Changing an antibody Fv against a ferredoxin domain protein

The target is a (2Fe-2S) ferredoxin domain-containing protein from Eubacteriales.

Target sequence: MEDLKVAVCVCTECVMKGAMDIIESIESLNDVKDVLELSRGIYIETVKCIGEARHGMKSPIVSVGDVVIEKANTETVMAQILEMTK

Starting heavy chain (HC) and light chain (LC), each numbered sequentially: VH: EVQLVESGGGLVQPGGSLRLSCAASGFTFTFTLINWVRQAPGKGLEWVGEIFRSTSPQTTHYAESVKGRFTISRDDSKNSLYLQMNSLKTEDTAVYYCARKELTRRGGRATIILDLPWGQGTTVTVSS VL: DIVMTQTPLSLSVTPGQPASISCKSSQSLLHSNGYILLNWVLQKPGQSPQRLIYEASNRESGVPDRFSGSGSGTDFTLKISRVEAEDVGVYYCMQYLDDMTFGQGTKLEIK

Here is the predicted structure of the unmutated complex.
């Protein structure tokens, strides 16, 4: 079964707006995925930028599969992951 | 006490290869971005590249002048950073420094602290 | 790429007199969190570079009060109120908002 790819932008714009908190939350979920019986594994990728090099007001940017989340936070990212791993 | 110590420099012929090391102590690599910066003799400071913490795959970014020839890697178990330099040119002759960007919080807001440069560097000479 | 432009590139100062170094970035260095990601670095003769000023205006520990940094979005200034012989070297501004880029350097000499 193909893992769900989650890409987190780690440019300075995104890191200073909470990208690391998002990464930590995804890592915590991934540590317990078998216990939670998620339908797919979760593959975390960090990237320098998703789209434009400087995102400004759109930061932080996270993609969950094909879905791009702007102004991402732990809540919105986790909701999307859980939706796609039912 | 926080320290970054560069090593592995030396004399090498054009087209050769060399691996530099940066040993860290006194801090955790967990949320640190590490950068390589160089200074050619009699010239200014030039950024070489950076690596984000150990994730798979590792996220790296390079200056255009070294892209395709240099590779940054890290080994968090040894608190060490490496710069693999291939296809070396005389223009790569420089003192090489490592430096960190550290995420921290002040007044409830996240910021980046840049500690650059910290050590004496390591000298690479590319000469026939 | 954010281009950093320093002026002057060379400065010769009588001891006790003030000095001023300008740095201009091609893009704003102000992050939406309110931090300015601009440092000033001094490289004394025969030494490694050392940080003088961080986040545009904050002196590094051990840096004398005669050094001050100021500036906003794209225009930054380093001032030395009274230059001393130990201040000789090359001063760089540098940004770390998008990768890192350095100004060309300003060589400070004593007349």
């Amino acid at each position: 079964m193909e893992d769900l790819k989650v890409a987190v932008c780690v440019c300075t714009e995104c890191v200073m707006k909470g990208a690391m908190d998002i990464i930590e939350s995804i890592e915590s979920l991934n540590d317990v995925k078998d216990v939670l019986e998620l339908s797919r594994g979760i593959y975390i990728e960090t990237v320098k930028c998703i789209g434009e090099a400087r995102h400004g007001m759109k930061s932080p940017i996270v993609s969950v599969g094909d879905v791009v989340i702007e102004k991402a936070n732990t809540e919105t990212v986790m909701a999307q992951i859980l939706e796609m791993t039912k | 006490e926080v320290q970054l110590v560069e090593s592995g420099g030396g004399l090498v012929q054009p087209g050769g290869s060399l691996r530099l090391s940066c040993a860290a102590s006194g801090f955790t690599f967990t949320f640190t971005l590490i950068n390589w910066v160089r200074q050619a003799p009699g010239k200014g400071l030039e950024w070489v590249g950076e690596i984000f913490r150990s994730t798979s795959p590792q996220t790296t970014h390079y200056a255009e002048s070294v892209k395709g020839r240099f590779t940054i890697s890290r080994d968090d178990s040894k608190n060490s950073l490496y710069l693999q330099m291939n296809s070396l040119k005389t223009e790569d002759t420089a003192v090489y420094y490592c430096a960190r960007k550290e995420l921290t919080r002040r007044g409830g807001r996240a910021t980046i602290i840049l500690d650059l440069p910290w050590g004496q560097g390591t000298t690479v000479t590319v000469s026939s | 790429d954010i281009v950093m432009t320093q002026t002057p590139l060379s400065l010769s100062v009588t001891p006790g007199q003030p000095a001023s170094i300008s740095c201009k970035s091609s893009q704003s260095l102000l992050h939406s969190n309110g931090y300015i990601l601009l440092n000033w670095v001094l490289q004394k003769p025969g030494q490694s570079p050392q940080r003088l000023i961080y986040e545009a205006s904050n002196r590094e520990s051990g840096v004398p009060d005669r050094f001050s940094g100021s500036g906003s979005g794209t225009d930054f200034t380093l001032k030395i109120s009274r230059v001393e012989a130990e201040d000789v070297g090359v001063y760089y501004c540098m940004q770390y908002l998008d990768d890192m880029t350095f100004g060309q350097g300003t060589k400070l000499e004593i007349k």

All structures and binding outcomes here are computed predictions, not measurements.

1. In the starting design, our first template, LC S32 hydrogen-bonds to target K17. LC L97 rests against target T12 and R54, with a backbone hydrogen bond to T12. Is the LC S32R/L97I variant predicted to hold onto the target as well as before? Result: No, far less well. It cannot be placed reliably, so its contacts are unknown. Arginine may be repelled by K17, or the branching of isoleucine may fit poorly.

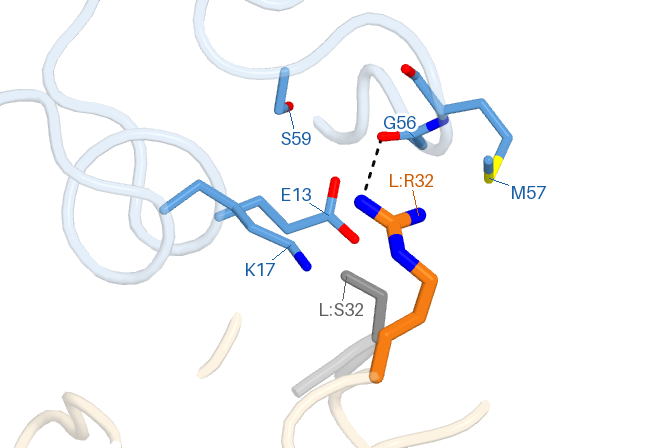
LC S32R near target E13, K17 and G56, with the old side chain gray, the new one orange and target residues blue. Only one of the repeated predictions is pictured each time, with dashes for its possible hydrogen bonds; the description keeps to bonds found in a majority of the models.

2. HC L103 lies against target V15 and M20, while LC Y96 only grazes target T12. True or false: the variant with HC L103Y and LC Y96H is predicted to bind less tightly than the template. Result: False; binding is roughly equal, and the template stays. Both positions keep their contacts, and HC T55 now meets target T46. The hydrophobic patch seems to accept an aromatic ring as readily as leucine.

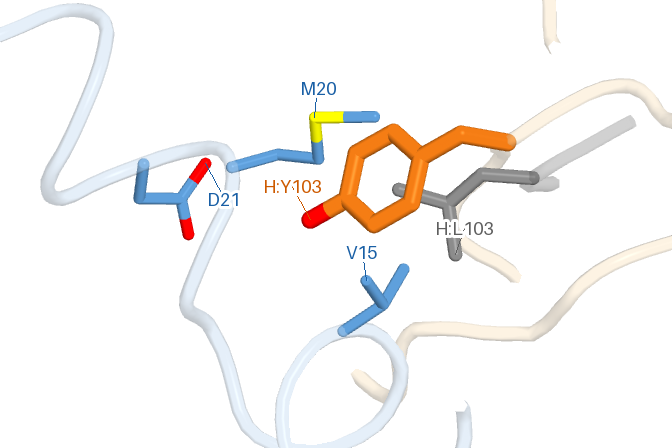
HC L103Y beside target V15, M20 and D21.

3. HC T59 sits against target V10, T46 and V47, hydrogen-bonding to both the backbone and side chain of T46. HC T111 brushes target M16. Is HC T59F/T111V predicted to be a stronger or weaker binder than the template? Result: Weaker. No dependable bound structure emerges. Phenylalanine is the likelier cause, being bulky and lacking threonine's hydroxyl, though neither change is tested alone.

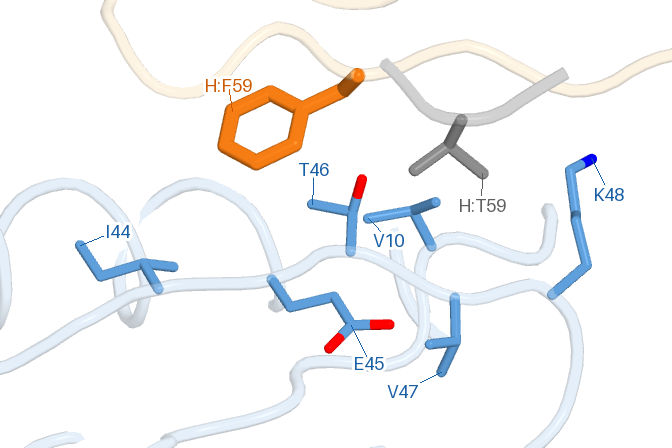
HC T59F beside target V10, T46 and V47.

4. HC E50 forms a salt bridge with target K48. LC H31 contacts target E13, M16 and K17 and hydrogen-bonds to the E13 backbone. Weaker or stronger in prediction: the binder with HC E50D and LC H31K? Result: Much weaker. Its position on the target is uncertain. The shorter aspartate may not reach K48, and lysine may be a poor substitute for a compact ring beside positively charged K17.

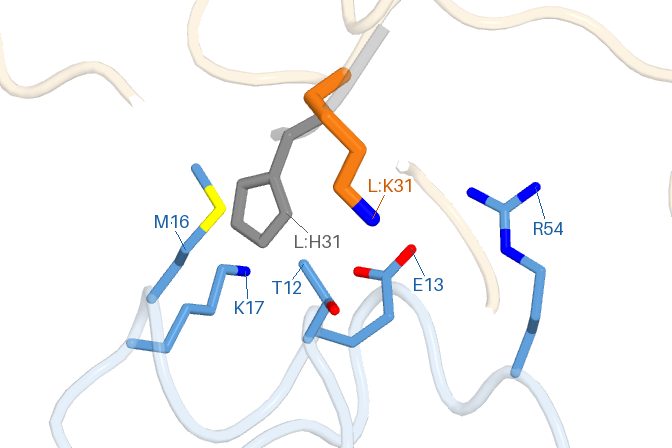
LC H31K near target E13, M16 and K17, with the two designs superimposed.

5. LC N33 hydrogen-bonds to the backbone of target M16, and LC L97 contacts target T12 and R54. Is the LC N33T/L97Y variant expected to hold on as well as before? Result: Yes, about as well, and the template stays. The tyrosine keeps the backbone bond to T12 and the R54 contact, and hydrogen-bonds to target E13. The threonine trades the M16 bond for contact with target K17, while LC H31 loses its E13 bond and K17 contact. Gains and losses plausibly cancel.

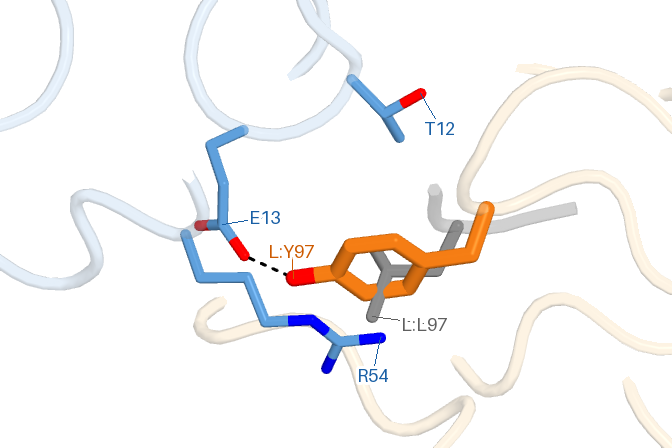
LC L97Y beside target T12, E13 and R54.

6. LC Y96 skims target T12, while its neighbour LC L97 engages T12 and R54. True or false: LC Y96H/L97Q is predicted to bind less tightly than the template. Result: True, far less tightly. There is no reliable complex to inspect. Because the histidine is tolerated in variant 2, suspicion falls on the glutamine, which may offer too little nonpolar surface compared with leucine or tyrosine.

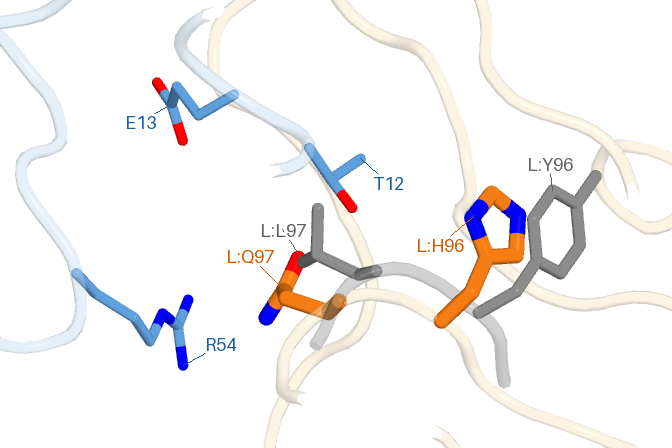
LC Y96H/L97Q near target T12, E13 and R54.

7. HC P57 makes only glancing contact with target Y43, E45 and T46, as HC T111 does with target M16. Is HC P57S/T111W modelled as a stronger or weaker binder than the template? Result: Stronger, and it becomes the template. The serine hydrogen-bonds to the backbone and side chain of T46. The tryptophan covers target M16, M20 and D21 and hydrogen-bonds to D21. Target E27 exchanges its salt bridge with HC R53 for hydrogen bonds with HC S54 and T55. Removing proline may let this loop settle against the target, but either change could supply the gain.

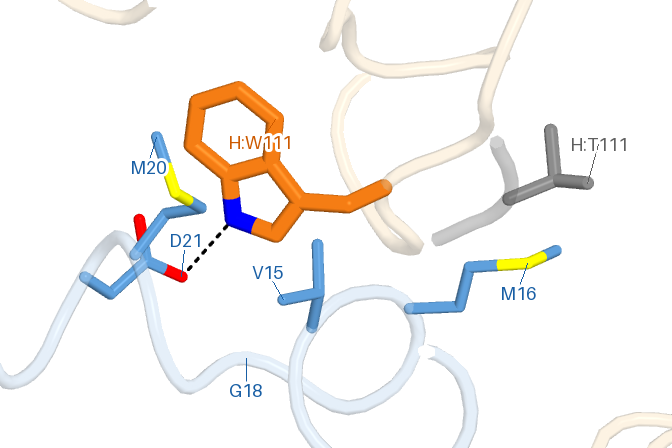
HC T111W near target M16, M20 and D21, with the two designs superimposed.

8. HC F31 now lies against target M20, I23 and E24, and HC W111 against target M16, M20 and D21. Weaker or stronger in prediction: the binder with HC F31L/W111S? Result: Neither, so the template stays. The leucine keeps only E24, and the serine hardly reaches M16. New contacts from HC L33 to target V15 and from HC A110 to M16 may compensate. Tryptophan looks dispensable, which hints that HC P57S matters more in variant 7.

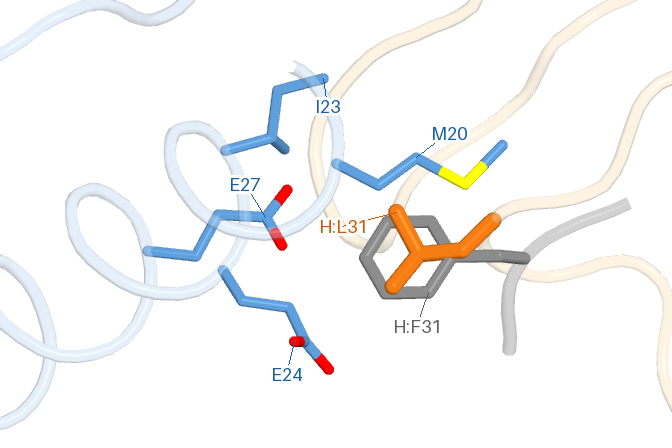
HC F31L beside target M20, I23 and E24.

9. HC T59 hydrogen-bonds to target T46 and contacts V10, V47 and K48. LC H31 bonds to the backbone of target T12 and E13 and also touches M16 and K17. Is the variant with HC T59Q and LC H31N predicted to hold on as well as before? Result: No, less well. The glutamine still lies along V10, T46 and V47, while the asparagine touches only E13. Both positions lose their hydrogen bonds, suggesting that polarity is not enough without suitable length and shape.

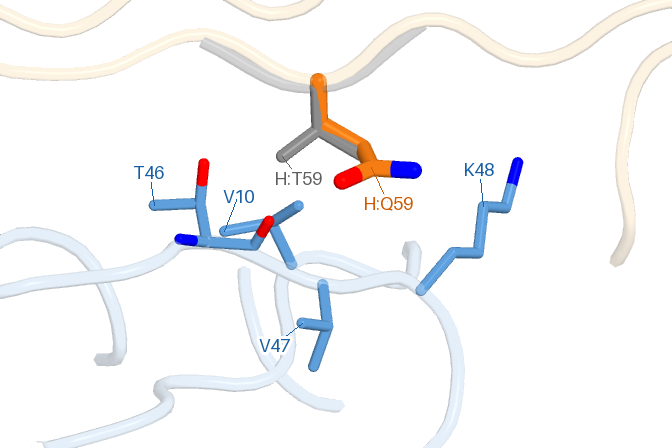
HC T59Q beside target V10, T46, V47 and K48.

10. LC Y35 rests on target M16, which HC I112 only brushes. True or false: the variant with HC I112W and LC Y35N is expected to bind less tightly than the template. Result: True, it binds less tightly. The asparagine still meets M16, but the new tryptophan finds no lasting contact. HC W111 loses target D21, and LC H31 loses its bond to target T12. The large ring may disturb nearby loops, or polar asparagine may suit methionine poorly.

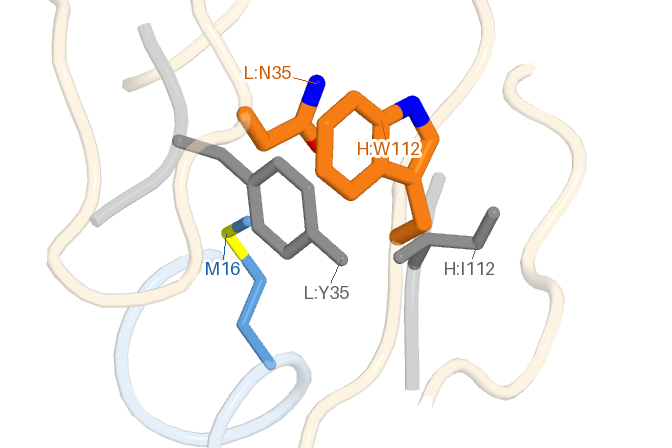
HC I112W and LC Y35N around target M16.

11. HC T55 hydrogen-bonds through its backbone to target E27, and LC Y35 leans on target M16. Is the variant with HC T55R and LC Y35V predicted to be a stronger or weaker binder than the template? Result: Stronger, and both changes carry forward. The arginine keeps the backbone bond and adds salt bridges to target E27 and D31, while the valine maintains the M16 contact. HC W111 largely withdraws, as HC A110 reaches M16 and HC I112 reaches target T12. Charge pairing with the acidic helix is a likely reason, although valine may contribute.

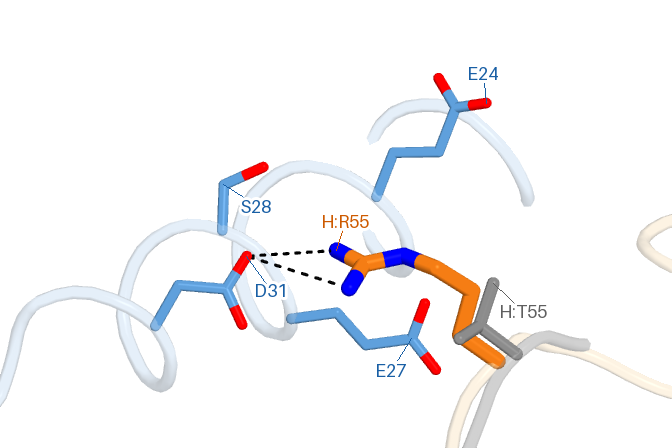
HC T55R near target E24, E27, S28 and D31.

12. HC F52 nestles among target V10, M20, I23 and T46, and LC L37 touches target M16. Weaker or stronger in prediction: the binder with HC F52Y and LC L37I? Result: Weaker. Both new residues keep the same partners, so their contacts do not explain the drop. Nearby, HC A110 and I112 lose contacts as HC W111 gains some. A hydroxyl may be costly in this mostly nonpolar site, or isoleucine may shift the packing around M16.

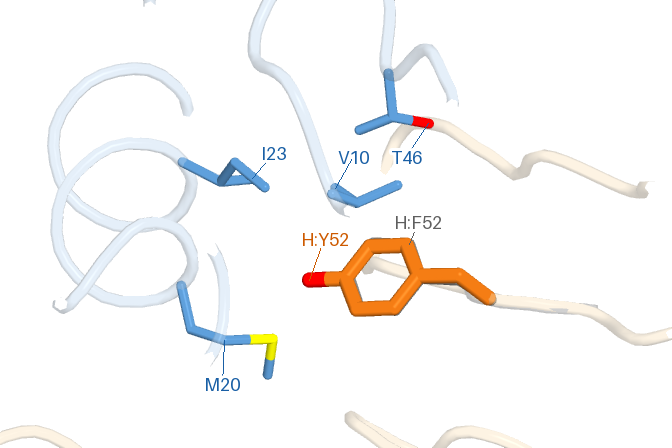
HC F52Y among target V10, M20, I23 and T46.

13. HC R105 forms a salt bridge with target D21, and HC W111 now only grazes target M16. Is the HC R105E/W111Y variant predicted to hold on as well as before? Result: Yes, about as well, and the template stays. The glutamate has no stable partner, and the tyrosine remains at the fringe of M16. Since even charge reversal is tolerated, this salt bridge probably contributes little.

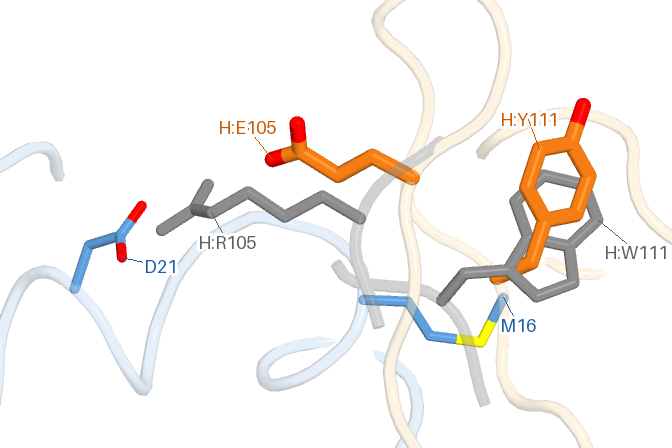
HC R105E/W111Y near target M16 and D21.

14. HC A110 touches target M16, and LC S32 hydrogen-bonds to target E13, K17 and the G56 backbone. True or false: the variant with HC A110V and LC S32K is computed to bind less tightly than the template. Result: True, it binds less tightly. The valine keeps M16, but the lysine gives up the serine's bonds and lies against target M57. LC H31 also loses target T12. Together with variant 1, this suggests that LC position 32 is ill suited to long, positive side chains, though neither variant isolates that change.

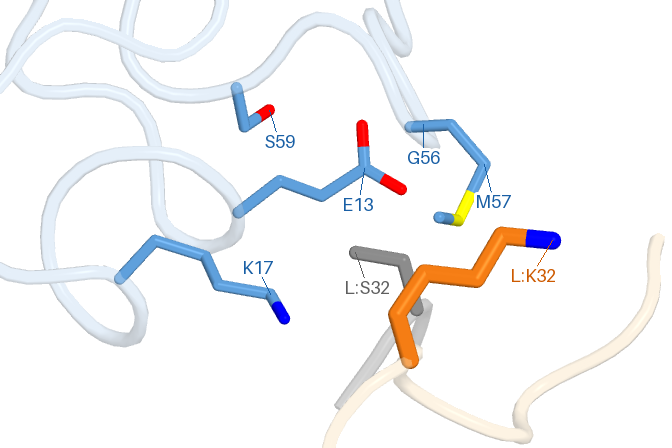
LC S32K near target E13, K17, G56 and M57.

15. HC F31 contacts target M20, I23 and E24, and HC A110 contacts target M16. Is HC F31Y/A110S predicted to be a stronger or weaker binder than the template? Result: Neither, about on par, so the template stays. The tyrosine keeps E24 and hydrogen-bonds to target E27 but leaves M20 and I23, and the serine scarcely meets M16. HC W111 and I113 take over from HC I112 at M16, so the exchanges may balance.

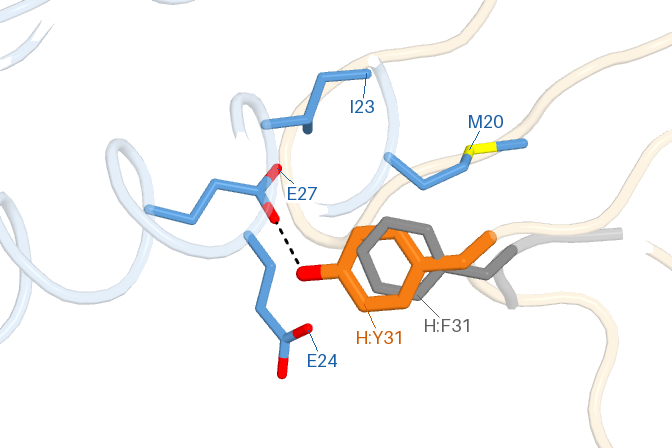
HC F31Y beside target M20, I23, E24 and E27.

The best design overall is variant 11, carrying HC T55R/P57S/T111W and LC Y35V. It is predicted to bind far better than the start, with moderate confidence in its modelled interface.

Final sequence: VH: EVQLVESGGGLVQPGGSLRLSCAASGFTFTFTLINWVRQAPGKGLEWVGEIFRSRSSQTTHYAESVKGRFTISRDDSKNSLYLQMNSLKTEDTAVYYCARKELTRRGGRAWIILDLPWGQGTTVTVSS VL: DIVMTQTPLSLSVTPGQPASISCKSSQSLLHSNGVILLNWVLQKPGQSPQRLIYEASNRESGVPDRFSGSGSGTDFTLKISRVEAEDVGVYYCMQYLDDMTFGQGTKLEIK

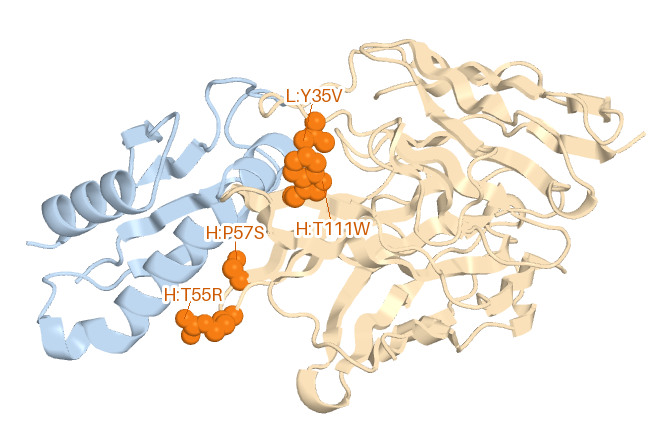
The final complex, with the target pale blue, the binder pale orange and side chains that differ from the start as orange spheres.

What does this target want from a binder? Along the strand containing target T46, the predictions favor small hydroxyl side chains, HC S57 and T59. They favor arginine at HC 55, facing target E27 and D31, and phenylalanine at HC 52, against target V10, M20 and I23. Around target T12, E13 and K17, they favor the hydrogen bonds of LC H31 and S32, with leucine or tyrosine at LC 97. Target M16 appears well served by modest nonpolar side chains: HC A110 and I112, and LC V35 and L37. HC positions 31, 103, 105 and 111 look more permissive.

The predictions argue against long positive residues at LC 31 or 32, larger residues at HC 59 and glutamine at LC 97. More tentatively, they disfavor tyrosine at HC 52 and tryptophan at HC 112. Because every variant pairs two changes, these preferences for single positions remain inferences.